# An antibody Fv against a Streptomyces acyl carrier protein

The starting design is an antibody Fv, a pair of heavy-chain and light-chain variable domains, and the prediction leaves its position on the target uncertain. That target is an acyl carrier protein from an unclassified Streptomyces, possibly just one domain of it. Every structure and outcome here is a computed view of the interface, and none is a laboratory measurement.

Target sequence: MDPIFSTVVTCLHKVLAREVPIEPETSIISDLGLDSLQMIELLLTVEDALQVELDFENMDMDCLESVDAFCRFVSTKG

Starting design: VH: EVQLVQSGAEVKKPGESLKISCKGSGYSFTDSLMGWVRQMPGKGLEWMGIILVSDSIIRYSPSFQGQVTISADKSISTAYLQWSSLKASDTAMYYCARATDDYTGFDFWGQGTLVTVSS VL: DIQMTQSPSSLSASVGDRVTITCRASQSVLFFLNWYQQKPGKAPKLLIYAADKLGSGVPSRFSGSGSGTDFTLTISSLQPEDFATYYCQQLLSRSWTFGQGTKVEVK

Residues are numbered sequentially along each chain, without an antibody numbering scheme. Each candidate is built on the working design, the best so far, and compared with it.

## CDR-L3 and the heavy-chain loops

The first candidate puts lysine in place of heavy-chain Arg59 and tyrosine in place of light-chain Leu92. Neither original residue has reliable contacts to describe. The pair is expected to hurt, and is dropped. The placement remains uncertain, so the structure offers no explanation.

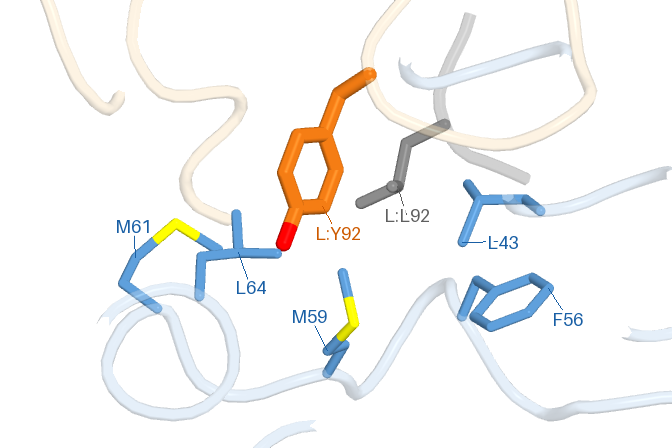
Tyrosine in place of light-chain Leu92, with the old side chain gray, the new one orange, and target residues including Leu43, Phe56 and Met59 blue. Dashes in these pictures mark polar contacts in a single prediction; the discussion ignores those that don't recur across predictions.

Next come phenylalanine in place of heavy-chain Leu52, valine in place of heavy-chain Tyr103, methionine in place of light-chain Leu92 and leucine in place of light-chain Trp96, again with no known partners. This candidate comes out behind in the prediction. It too lacks a settled position, and the loss cannot be traced to any one mutation.

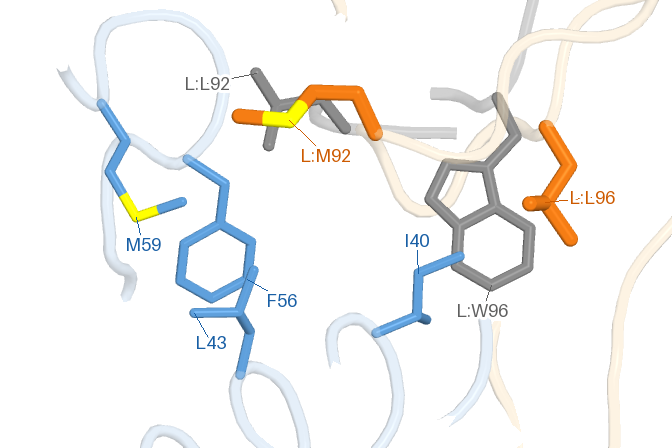
Methionine in place of light-chain Leu92 and leucine in place of light-chain Trp96, with target Ile40, Leu43, Phe56 and Met59.

Another candidate changes only the heavy chain, with isoleucine in place of Leu33, arginine in place of Ser54, glycine in place of Asp101 and threonine in place of Tyr103, all residues whose contacts are undefined. It is predicted to bind more tightly and becomes the working design. A definite pose now emerges: Ile33 grazes target Leu37 and Glu41, Gly101 brushes target Asp35 and Leu37, and Thr103 also just reaches Leu37. Arg54 has no consistent partner. Less bulk and less negative charge in CDR-H3 may let the loop approach this acidic target, though the four effects cannot be separated.

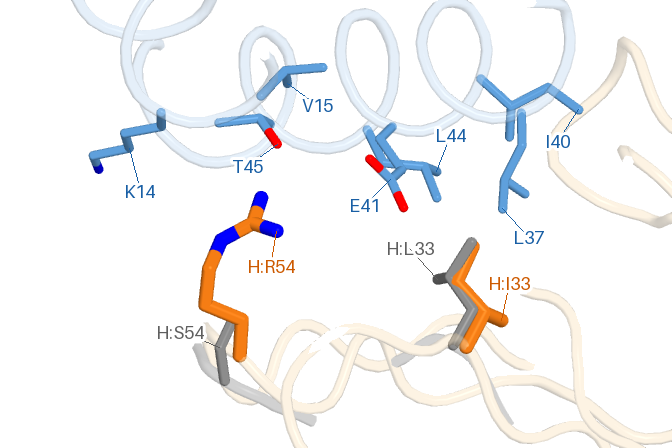
Isoleucine in place of heavy-chain Leu33 and arginine in place of heavy-chain Ser54, with target residues including Lys14, Leu37 and Glu41.

## Around the target helix from Ser36 to Asp48

Methionine in place of heavy-chain Gly101 is combined with threonine in place of light-chain Leu91 and aspartate in place of light-chain Ser93. Gly101 lies lightly against target Asp35 and Leu37, Leu91 rests on target Ile40, and Ser93 skims target Phe56. The combination is predicted to destabilize the complex severely and is discarded. The pose becomes uncertain again. Methionine might crowd CDR-H3, and aspartate brings an awkward charge beside an aromatic ring.

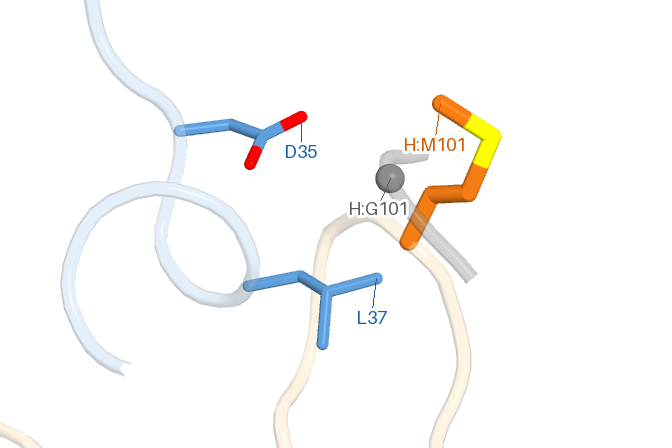
Methionine in place of heavy-chain Gly101, with target Asp35 and Leu37.

Heavy-chain Ile57, in CDR-H2, sits against target Asp48, while light-chain Phe31, in CDR-L1, covers target Met39 and Met61. A candidate with threonine in place of each is predicted to bind far more weakly. No dependable contacts remain to inspect, but both mutations remove nonpolar surface, and a small polar side chain is probably a poor substitute for a ring lying on methionines.

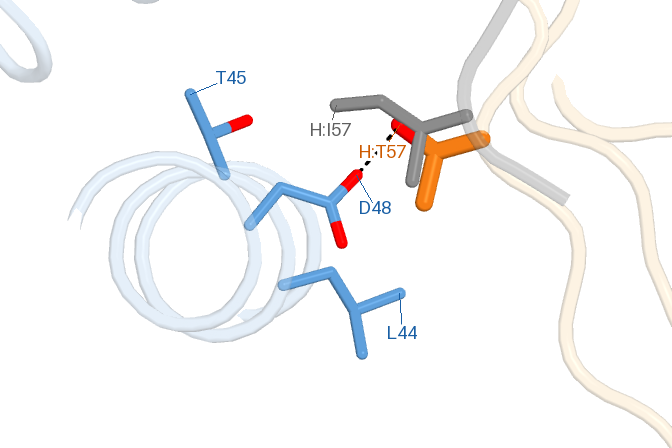
Threonine in place of heavy-chain Ile57, with target Leu44, Thr45 and Asp48.

The next mutations are glutamate in place of heavy-chain Ile50, isoleucine in place of light-chain Leu91 and histidine in place of light-chain Arg94. Ile50 just reaches target Leu44, and Leu91 contacts target Ile40. Arg94 forms a salt bridge with target Glu47 and leans on target Glu53 and Phe56. This candidate falls far behind in the prediction, with no clear placement. Burying a carboxylate beside Leu44 is one plausible cost, although the other two mutations may contribute.

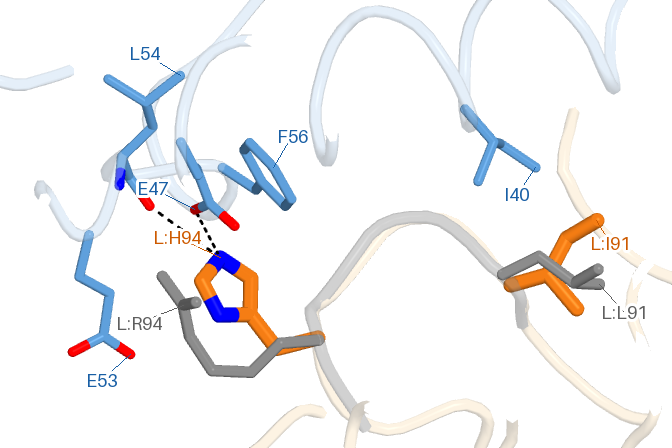
Histidine in place of light-chain Arg94 and isoleucine in place of light-chain Leu91, with target residues including Ile40, Glu47 and Phe56.

Phenylalanine in place of heavy-chain Ile57, the residue against target Asp48, is tried alone. It is expected to hurt, so isoleucine stays. The pose loses its definition even though the position remains hydrophobic, which suggests that shape matters here: a broad ring may fit the helix surface less well than a compact branched chain.

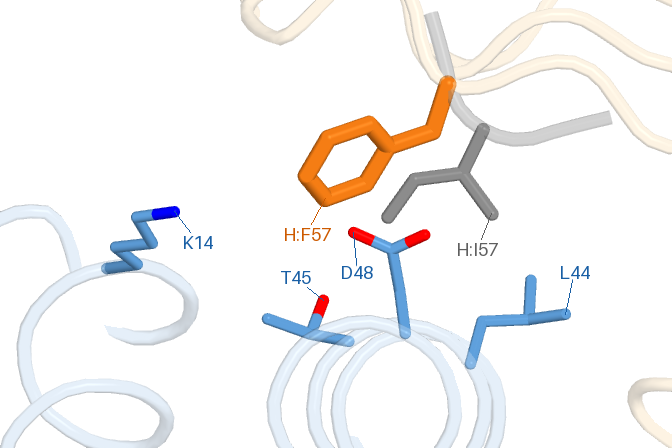
Phenylalanine in place of heavy-chain Ile57, with target Lys14, Leu44, Thr45 and Asp48.

Glutamate in place of that same Ile57 is then paired with threonine in place of heavy-chain Ile33, which grazes target Leu37 and Glu41. The prediction is for much weaker binding, and the Fv cannot be placed reliably. Repulsion between the new glutamate and target Asp48 is a reasonable suspect, but the mutation at position 33 prevents a firm assignment.

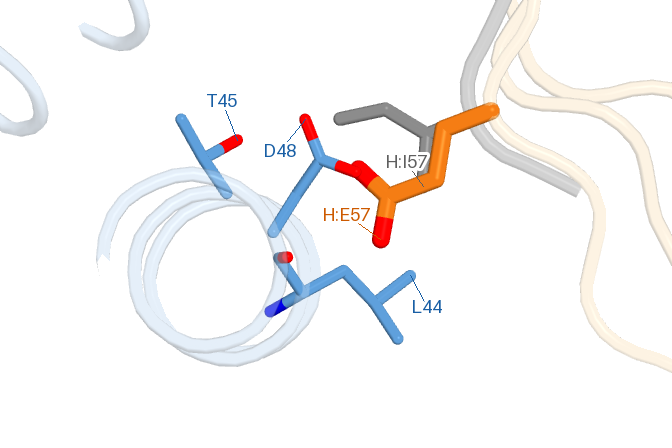
Glutamate in place of heavy-chain Ile57, laid onto the working design's pose, with target Leu44, Thr45 and Asp48.

A broader candidate carries phenylalanine in place of Ile33, glutamine in place of Arg54 and proline in place of Thr104 on the heavy chain, plus isoleucine in place of light-chain Leu92. Ile33 lightly meets target Leu37 and Glu41, Arg54 has no regular partner, Thr104 rests on target Ser36 and Leu37, and Leu92 lies on target Phe56. Together the mutations are predicted to destabilize the complex, and none is kept. With the pose unresolved, the contacts cannot say which is responsible.

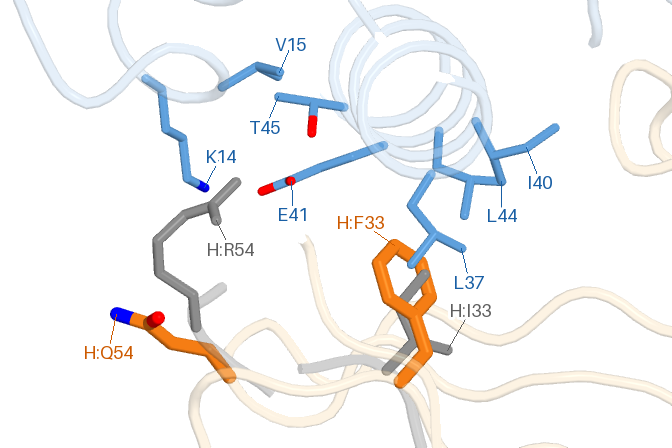
Phenylalanine in place of heavy-chain Ile33 and glutamine in place of heavy-chain Arg54, with target residues including Leu37, Ile40 and Glu41.

## CDR-L3 near target Phe56 and Ile40

Light-chain Ser93 only skims target Phe56, and the next candidate has threonine in its place. Predicted binding is essentially unchanged, so the working design keeps serine. Threonine lies more fully on the ring, heavy-chain Asp55 gains a salt bridge with target Lys14, and heavy-chain Thr104 gains a hydrogen bond to target Ser36. The extra methyl group seems to be tolerated, but added contacts do not necessarily improve the prediction.

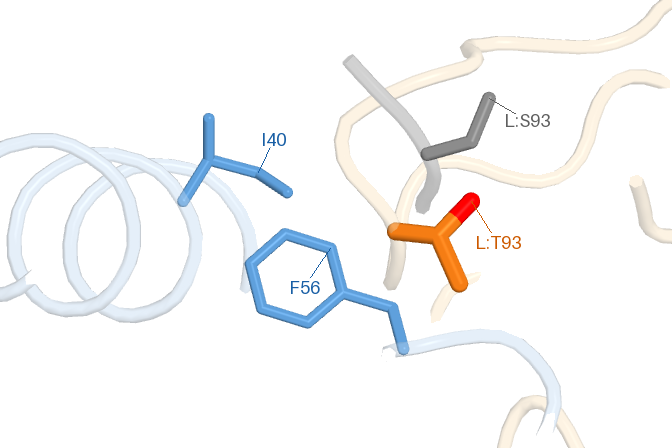
Threonine in place of light-chain Ser93, with target Ile40 and Phe56.

Leucine is then put in place of both light-chain Ser93, at the edge of target Phe56, and heavy-chain Thr103, at the edge of target Leu37. This is expected to hurt badly, and the placement turns uncertain. Leucine would ordinarily suit such nonpolar neighbors, so one or both positions may lack room for it.

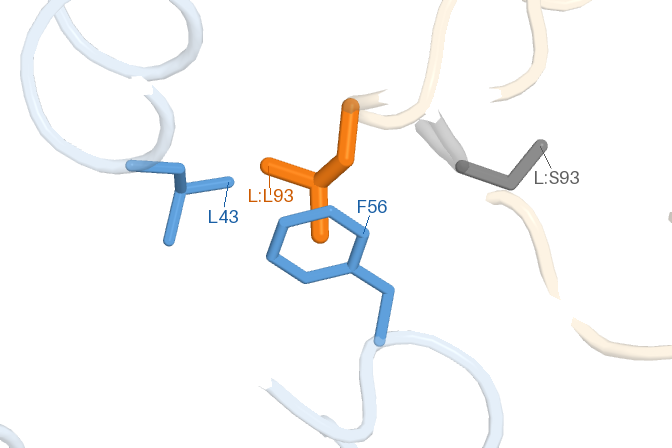
Leucine in place of light-chain Ser93, laid onto the working design's pose, with target Leu43 and Phe56.

Serine in place of light-chain Leu91, which presses on target Ile40, comes with threonine in place of heavy-chain Ser28, which has no lasting contact. The candidate comes out ahead in the prediction, and both mutations enter the working design. Ser91 only brushes Ile40, and Thr28 still has no partner. Elsewhere, heavy-chain Arg54 and Asp55 gain salt bridges with target Glu41 and Lys14 respectively, light-chain Ser93 settles onto target Phe56, and heavy-chain Thr104 loses its packing against target Ser36 and Leu37. The smaller residue at 91 may allow the Fv to reseat, though it is never tested alone.

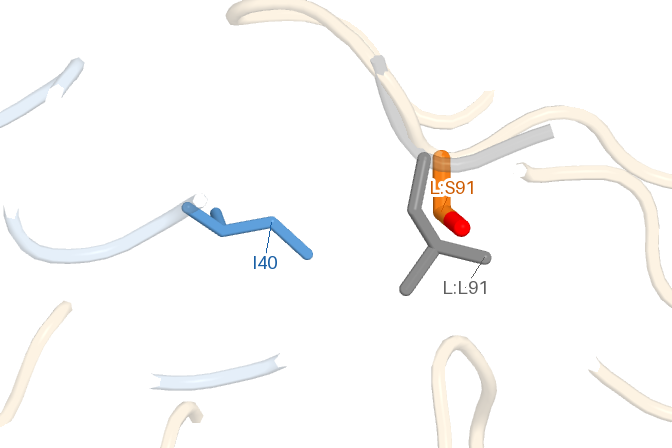
Serine in place of light-chain Leu91, with target Ile40.

## The target's acidic side chains and Ser36

Heavy-chain Arg54 now pairs with target Glu41, and a single mutation puts glutamate in its place. The result is predicted to bind more weakly, so arginine remains. Glu54 finds no stable contact. The likely reason is that the charge reversal removes the salt bridge and makes the approach to Glu41 repulsive.

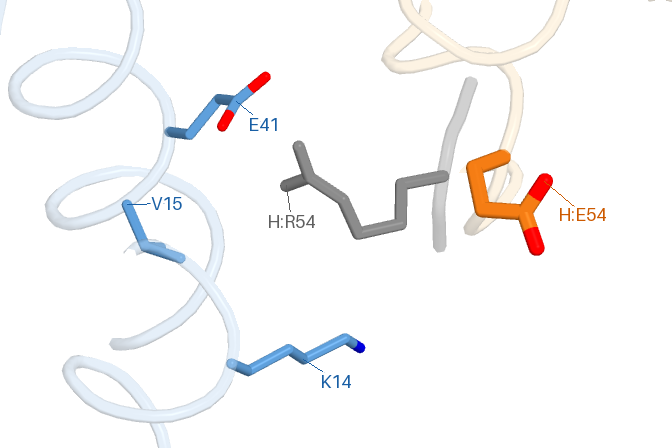
Glutamate in place of heavy-chain Arg54, with target Lys14, Val15 and Glu41.

The following candidate has asparagine in place of heavy-chain Asp102, asparagine in place of light-chain Gln27 and serine in place of light-chain Arg94. Asp102 hydrogen-bonds to the backbone of target Ser36 but sits close to the like charge of target Asp35. Gln27 touches target Glu57. Arg94 bridges to target Glu47, rests on target Glu53 and Phe56, and hydrogen-bonds to the backbone of target Leu54.

The set is expected to help and is carried forward. Asn102 lightly touches Asp35 and Ser36, Asn27 keeps the Glu57 contact, and Ser94 grazes target Leu44, Glu47 and Phe56. Heavy-chain Ile50 and Ile57 gain packing on target Leu44 and Thr45 respectively, as does light-chain Leu30 on target Met59, while heavy-chain Asp55 loses its bridge to target Lys14. Relief of the repulsion at Asp35 and the added packing may outweigh the lost salt bridges, but no mutation can be credited individually.

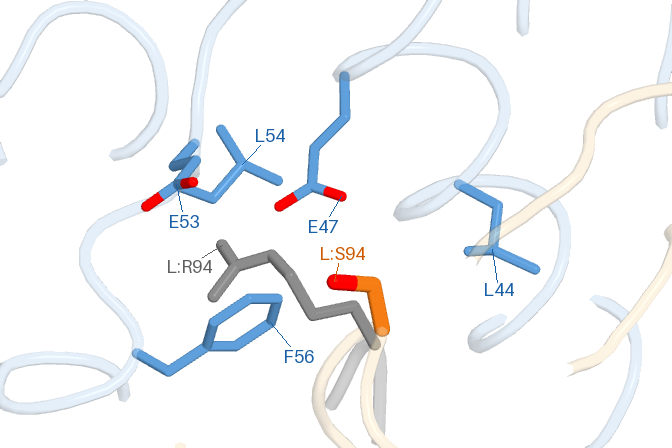
Serine in place of light-chain Arg94, with target residues including Leu44, Glu47 and Phe56.

Proline in place of heavy-chain Thr104, which by now rests on target Ile40, is tried on its own. It is predicted to stabilize the complex and joins the working design. Pro104 lies against target Ser36, and light-chain Phe32 gains a contact there too. Proline may hold CDR-H3 in a suitable shape at the start of the helix. Its earlier appearance in a losing candidate could reflect either the accompanying mutations or the different background.

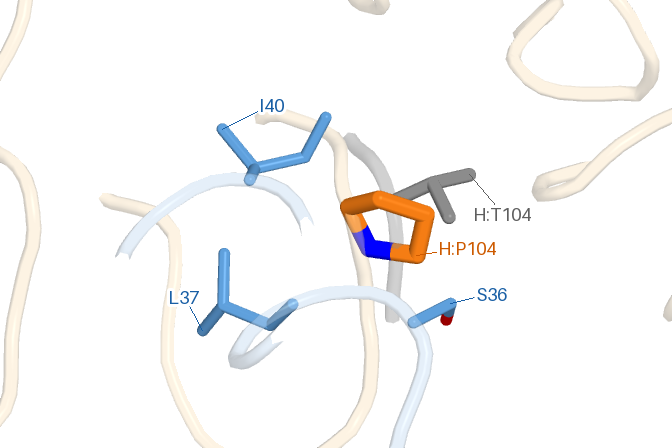
Proline in place of heavy-chain Thr104, with target Ser36, Leu37 and Ile40.

## The whole interface

That candidate is the best overall, far ahead of the starting design in the prediction and with a confidently modelled interface.

Final design: VH: EVQLVQSGAEVKKPGESLKISCKGSGYTFTDSIMGWVRQMPGKGLEWMGIILVRDSIIRYSPSFQGQVTISADKSISTAYLQWSSLKASDTAMYYCARATGNTPGFDFWGQGTLVTVSS VL: DIQMTQSPSSLSASVGDRVTITCRASNSVLFFLNWYQQKPGKAPKLLIYAADKLGSGVPSRFSGSGSGTDFTLTISSLQPEDFATYYCQQSLSSSWTFGQGTKVEVK

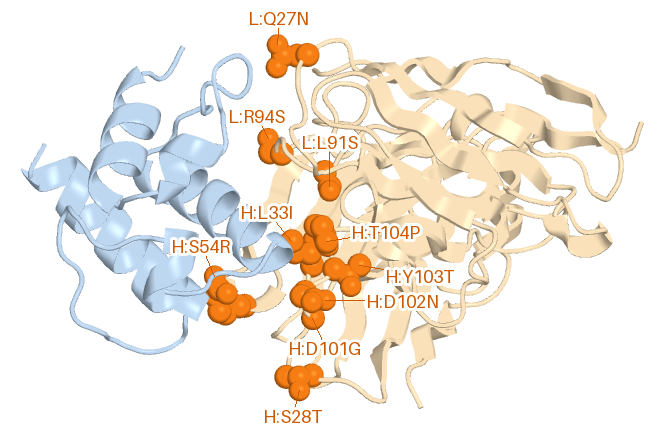
The whole final complex, with the target pale blue, the binder pale orange, and side chains that differ from the start as orange spheres.

The predictions favor a binder that covers the target helix from Ser36 to Asp48 and the nearby stretch from Phe56 to Met61. The light chain supplies aromatic and aliphatic cover: Phe31 and Phe32 span target Ser36, Met39, Ile40 and Met61, Trp96 meets Ile40, Leu30 lies along Met59 to Met61, and Leu92 and Ser93 meet Phe56. On the heavy chain, branched Ile50, Leu52 and Ile57 follow the helix, while Arg54 and Arg59 pair with target Glu41 and Glu47. Near target Asp35 and Ser36, the favored arrangement is heavy-chain Pro104 with a neutral Asn102, which makes a backbone hydrogen bond to Ser36.

Single mutations give the firmest support for arginine over glutamate at heavy-chain 54, isoleucine over phenylalanine at 57, and proline over threonine at 104. Combined mutations suggest, less certainly, keeping heavy-chain 101 and 103 and light-chain 91 and 93 small. On the same evidence, the predictions favor avoiding carboxylates beside the target's acidic or nonpolar residues, and avoiding polar replacements for the side chains that cover its hydrophobic surface.